The target is a carrier domain-containing protein from Streptomyces.

Target sequence: MEPNEVSTESTESPESTHDEQMAGRLASATPEEREDLLRDLVLRRSREILERPELDEDGNFLENGLSSLNALQLSKTLMGDTGVEAPLVAIVEHPTPTLLGKYLAEAYEVEAE

Starting minibinder: SNLFSMFKSEREFAEDVIDFAKQFAREYGLYDREFERLVREVREAEDKEEALRRLVGYLAYRIKDRRDEMLHRVFAYLQEFFENFKIYRRQ

A model of the two together, with the target as the first chain:
Amino acid sequence: MEPNEVSTESTESPESTHDEQMAGRLASATPEEREDLLRDLVLRRSREILERPELDEDGNFLENGLSSLNALQLSKTLMGDTGVEAPLVAIVEHPTPTLLGKYLAEAYEVEAE
Amino acid sequence: SNLFSMFKSEREFAEDVIDFAKQFAREYGLYDREFERLVREVREAEDKEEALRRLVGYLAYRIKDRRDEMLHRVFAYLQEFFENFKIYRRQ
């Protein structure tokens, strides 16, 4: 097994409960890059919190073990990572990493103005 | 892990239900003086479950004639969240 699989994943801050680098990445990204970053962040966090490592970016949280309790955890974690409000309503209304990432990217633009 | 869920008090759980209810009420235009009064009653009540039932029931009453499918889907999650409170309290 090759030892470098980890280097292709964003694992540079495994000890931290929040992604200390994300704010800088979001601030310097184009809108398109920001949406990609946020989709990938949501995917990583939802896999972890739902305990579904095979969830893909179009996987629906509601079909993959989302409960009201872990939705609250996801909301708090994403707000900590991004500085953008990620209310429970938004997670339920945008229930995939692709959809929620797009929502967060749009919310980021509003808050930055 | 399950250890964090084992430490959450009835008061803390009730505040989580209140928080979800506030988010819902703000999103769908239901955050009025009666809603605020019902939130205060949950915080002051000895029987949190009954007070929460009145709060969630008020929202149910306010939306009963709305024809917004997403609104009702989100509300179902709020109801599920409240049901988790009842299960947690009884065990």

All structures and changes in binding described here come from computation, not measurement.

## Round 1: M70F

Q: In the starting design, our first template, binder M70 on helix 4 rests against target E93. What does M70F do?

A: Computed binding goes down, and no reliable pose emerges. A rigid ring may fit less easily than flexible methionine.

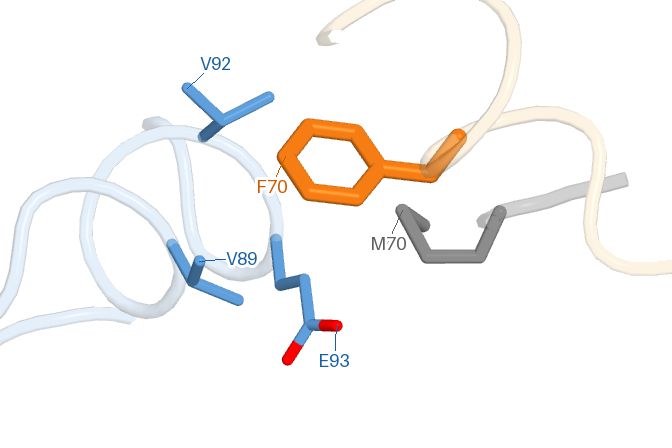
M70F overlaid on the template's pose near target V89, V92 and E93, with the old side chain gray, the new orange and target residues blue. Throughout, dashed lines are the polar contacts of just the one model drawn; a bond that most other predictions lack is treated as absent in the text.

## Round 2: M70N

Q: What if M70N puts a polar amide in place of the methionine touching target E93?

A: The predicted effect is negative, with the binder's placement uncertain. Asparagine may be too short to replace methionine's packing.

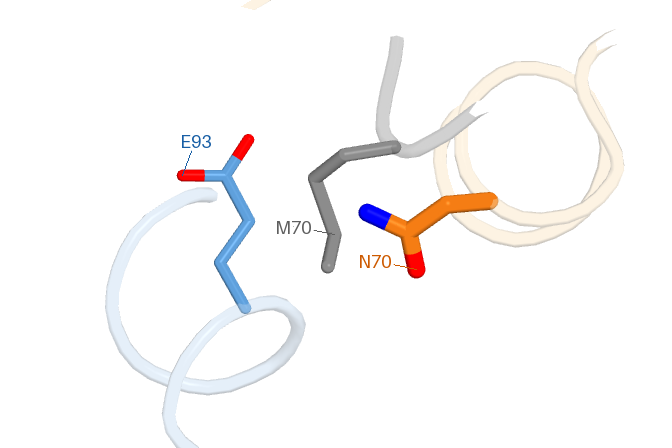
M70N beside target E93.

## Round 3: M70S

Q: How does M70S, a small hydroxyl at the same contact with target E93, fare?

A: It is computed to be unfavorable, again without a dependable pose. All three replacements suggest that this position prefers a long, flexible side chain.

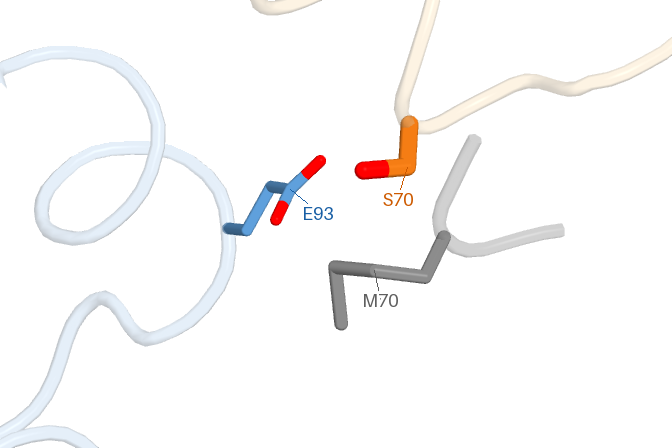
M70S beside target E93.

## Round 4: Q23E+Y77N

Q: Binder Q23 (helix 1) touches target P87 and V89 and hydrogen-bonds to the L88 backbone. Binder Y77 (helix 4) covers target L62, L66 and V92. What follows from Q23E+Y77N?

A: Computed binding falls, and the pose is unresolved. Lost hydrophobic cover or glutamate's inability to donate a hydrogen bond could be responsible.

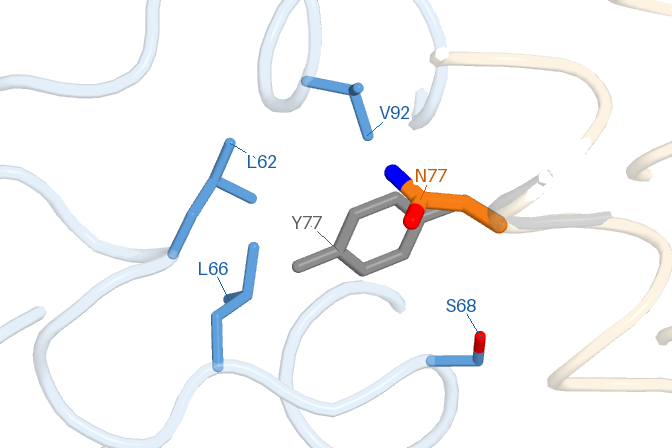
Y77N overlaid on the template's pose near target L62, L66, S68 and V92.

## Round 5: E27R

Q: Binder E27, on helix 1, lies against target V89 and near E93. What does E27R change?

A: Computed binding goes up sharply. R27 keeps the V89 contact and forms a salt bridge with E93, probably turning repulsion between two acids into attraction. This variant becomes the template.

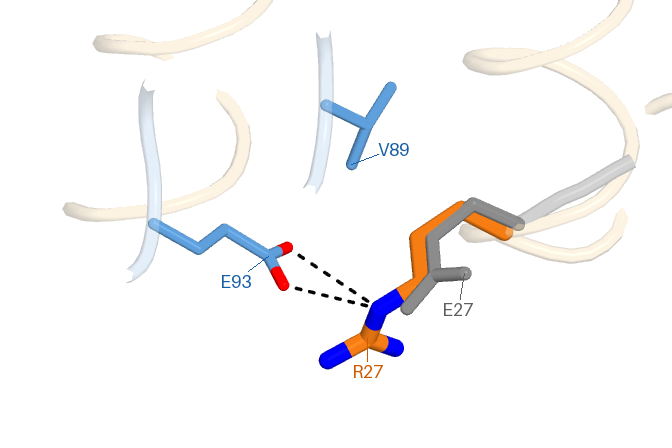
E27R with target V89 and E93.

## Round 6: E36R+N84D

Q: Binder E36 (helix 2) has no consistent target contact, and N84 (helix 4) grazes target S68. How does E36R+N84D compare?

A: The pair is predicted to be advantageous, and both enter the template. D84 sits against S68 and hydrogen-bonds to it, while R36 still lacks a steady partner. Binder Y77 gains a hydrogen bond to the target's S67 backbone, and binder F81 meets target L72. A carboxylate suits serine's hydroxyl, making D84 the likelier contributor, but neither substitution is tested alone.

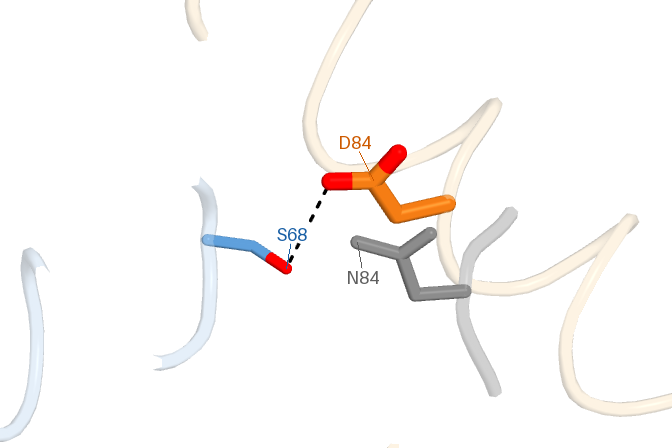
N84D beside target S68.

## Round 7: R27A

Q: Binder R27 lies against target V89 and E93, pairing with the latter's charge. What happens with R27A?

A: Computed binding drops steeply. Alanine only brushes V89, and the lost salt bridge and packing probably explain the drop.

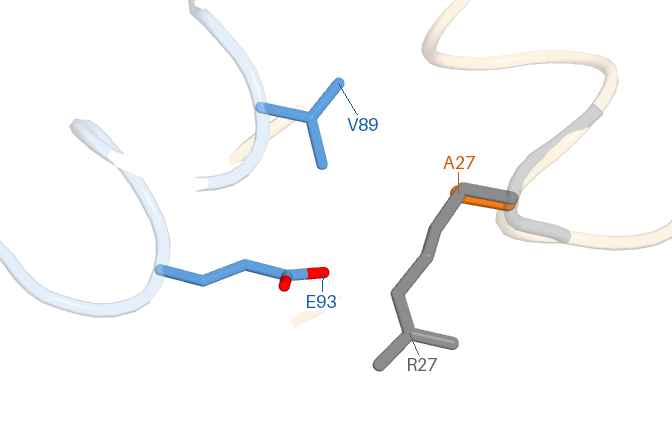
R27A with target V89 and E93.

## Round 8: R27K

Q: What if R27K exchanges the arginine contacting target V89 and E93 for another cation?

A: The predicted effect is strongly negative. Lysine retains both V89 packing and the salt bridge, so the contacts explain little. Arginine's broad guanidinium may matter, as it also packs against E93.

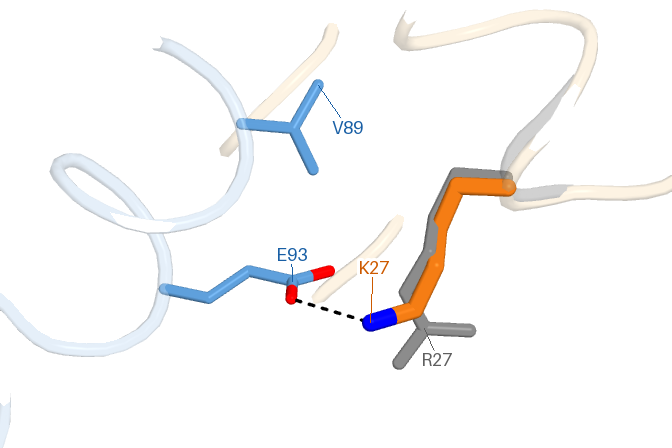
R27K with target V89 and E93.

## Round 9: F20V+Q23F

Q: On helix 1, binder F20 covers target L88 and V89, while binder Q23 touches target P87 and V89 and hydrogen-bonds to the L88 and V89 backbone. What does F20V+Q23F do?

A: It is computed to be highly unfavorable, leaving no trustworthy pose. Valine offers less hydrophobic surface and phenylalanine cannot make the amide's hydrogen bonds; either could matter.

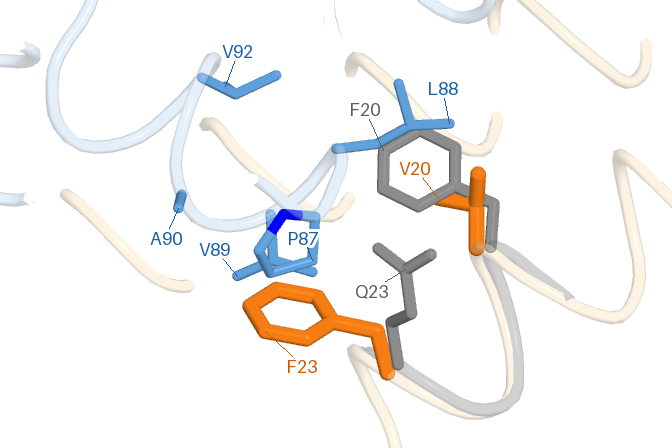
F20V+Q23F overlaid on the template's pose near target P87, L88, V89, A90 and V92.

## Round 10: F24N

Q: Binder F24, on helix 1, only skims target V89. How does F24N fare?

A: Computed binding goes far down, and the binder cannot be placed reliably. So slight a contact hardly explains this; the ring may instead support the binder's own fold.

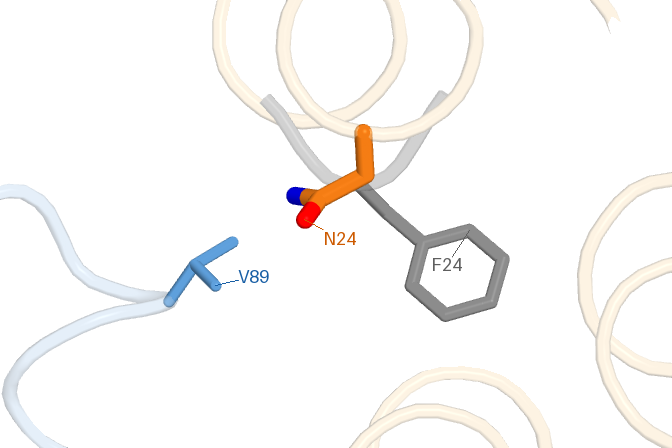
F24N overlaid on the template's pose near target V89.

## Round 11: F20Y+M70N

Q: Binder F20 meets target L88 and V89, and binder M70 meets target E93. What comes of F20Y+M70N?

A: The pair is predicted to be very damaging. Y20 keeps both contacts and binder R73 reaches target L62, but N70 scarcely reaches E93. Round 2 makes M70N a suspect, without clearing tyrosine's hydroxyl.

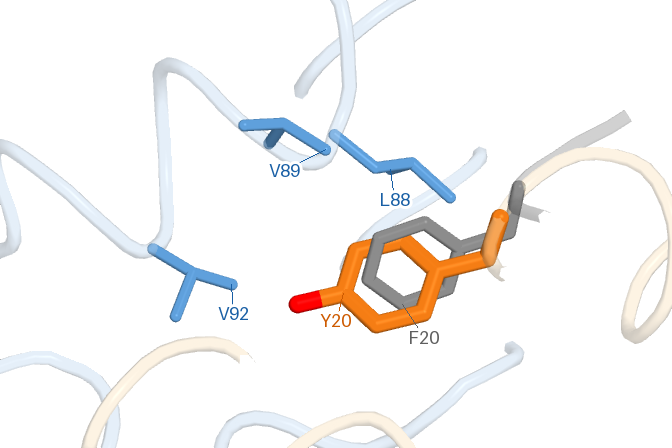
F20Y with target L88, V89 and V92.

## Round 12: Y77P

Q: Binder Y77 covers target L62, L66 and V92 and hydrogen-bonds to the S67 backbone. What is the effect of Y77P?

A: Computed binding falls sharply. Only the V92 contact survives at this position. Proline probably leaves the hydrophobic patch exposed and may distort helix 4.

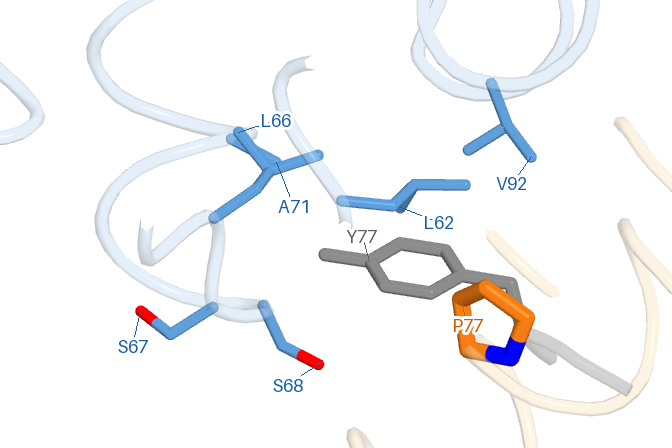
Y77P among target L62, L66, S67, S68, A71 and V92.

## Round 13: F20V+M70S

Q: F20V+M70S shortens two binder side chains, the first touching target L88 and V89, the second target E93. What results?

A: The predicted effect is large and negative. V20 has no lasting target contact, S70 just grazes E93, and the binder shifts. Binder R73 gains target L62, binder Y77 moves its hydrogen bond from the target's S67 backbone to L66, and binder D84 stops packing against target S68. Both shortened side chains probably lack reach.

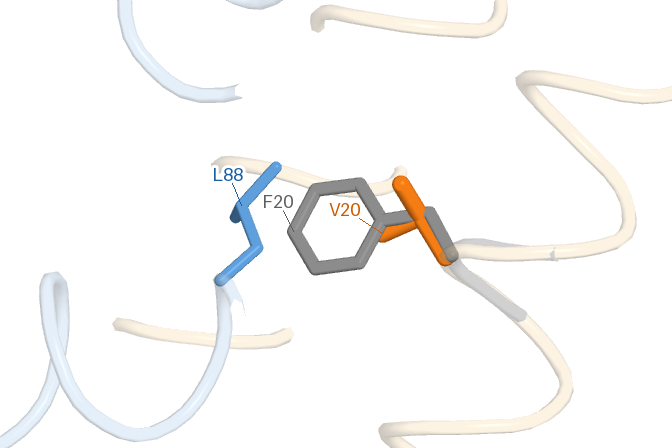
F20V near target L88, with the old binder overlaid on the new pose.

## Round 14: D16A

Q: Binder D16, on helix 1, rests against target L72. What does D16A do?

A: Computed binding goes up greatly, making this the template. A16 has no steady target contact, but binder L3 now meets target L69 and N70, and binder M6 meets target L69. Binder Y77 and D84 lose their hydrogen bonds to target S67 and S68, and binder F81 loses target L88. Removing a charge beside leucine plausibly lets the binder's N-terminal loop settle onto this hydrophobic surface.

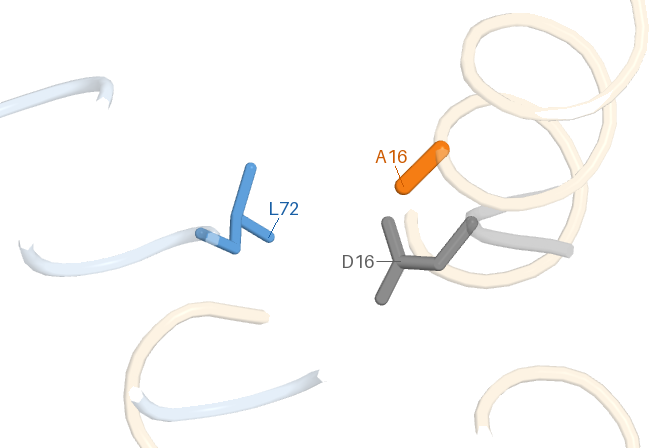
D16A beside target L72.

## Round 15: Q23F+R73L

Q: Binder Q23 touches target P87 and hydrogen-bonds to the L88 and V89 backbone. Binder R73 (helix 4) leans on target L62. How does Q23F+R73L fare?

A: It is computed to be strongly unfavorable, with no clear pose. As in round 9, losing the amide may be costly, though Q23F is never tested alone.

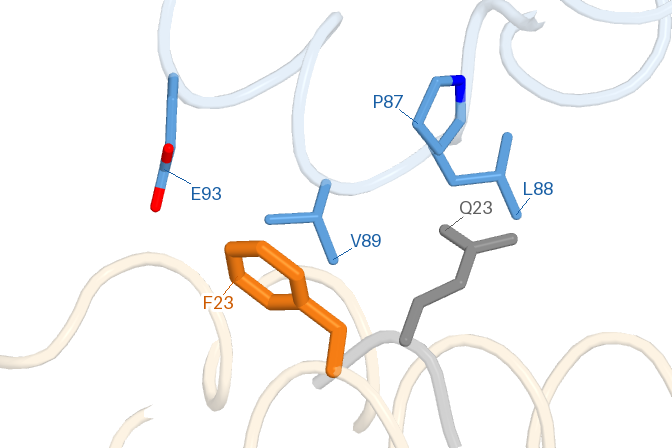
Q23F overlaid on the template's pose near target P87, L88, V89 and E93.

## Round 16: R27S+F81T

Q: Binder R27 contacts target V89 and salt-bridges E93, while binder F81 (helix 4) covers target S68, L69 and L72. What follows from R27S+F81T?

A: Computed binding plunges, and no convincing complex emerges. Round 7 suggests that losing arginine could suffice, though losing the ring may add to the cost.

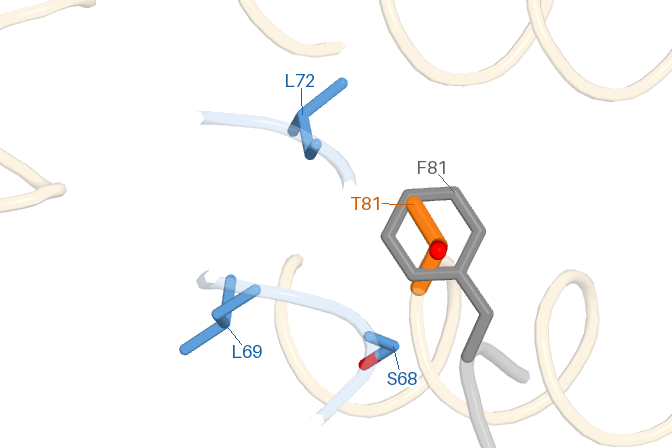
F81T with target S68, L69 and L72.

## The final design

The best design, from round 14, carries D16A+E27R+E36R+N84D and is predicted to bind far better than the start, with a confidently modelled interface.

Final sequence: SNLFSMFKSEREFAEAVIDFAKQFARRYGLYDREFRRLVREVREAEDKEEALRRLVGYLAYRIKDRRDEMLHRVFAYLQEFFEDFKIYRRQ

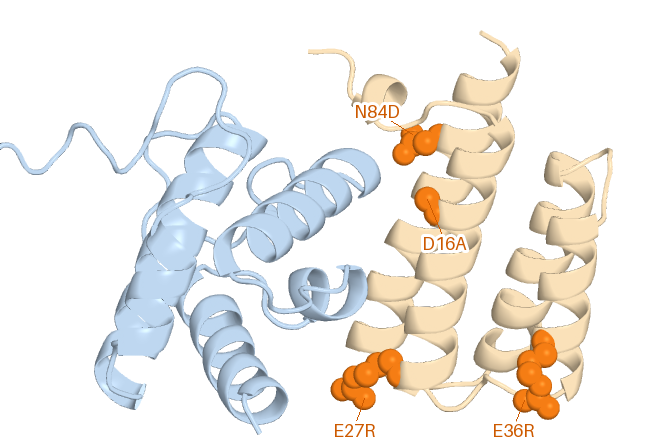
The final complex, with the target pale blue, the binder pale orange and side chains differing from the start as orange spheres.

The predictions favor arginine at binder position 27, facing target E93, and a small, uncharged residue at binder position 16, near target L72. They also favor keeping the binder's flexible M70 and aromatic F24, and Y77 over target L62, L66 and V92.

Evidence from paired substitutions is less direct, but supports large hydrophobic rings at binder positions 20 and 81, glutamine at 23 for bonding to the target's backbone, and possibly aspartate at 84. In the final model, the binder's nonpolar L3, F4, M6 and F7 also gather around target L69.

The predictions argue against acids at binder positions 16 and 27, lysine as a stand-in for R27, proline at 77, and shrinking the side chains that cover the target's hydrophobic patches.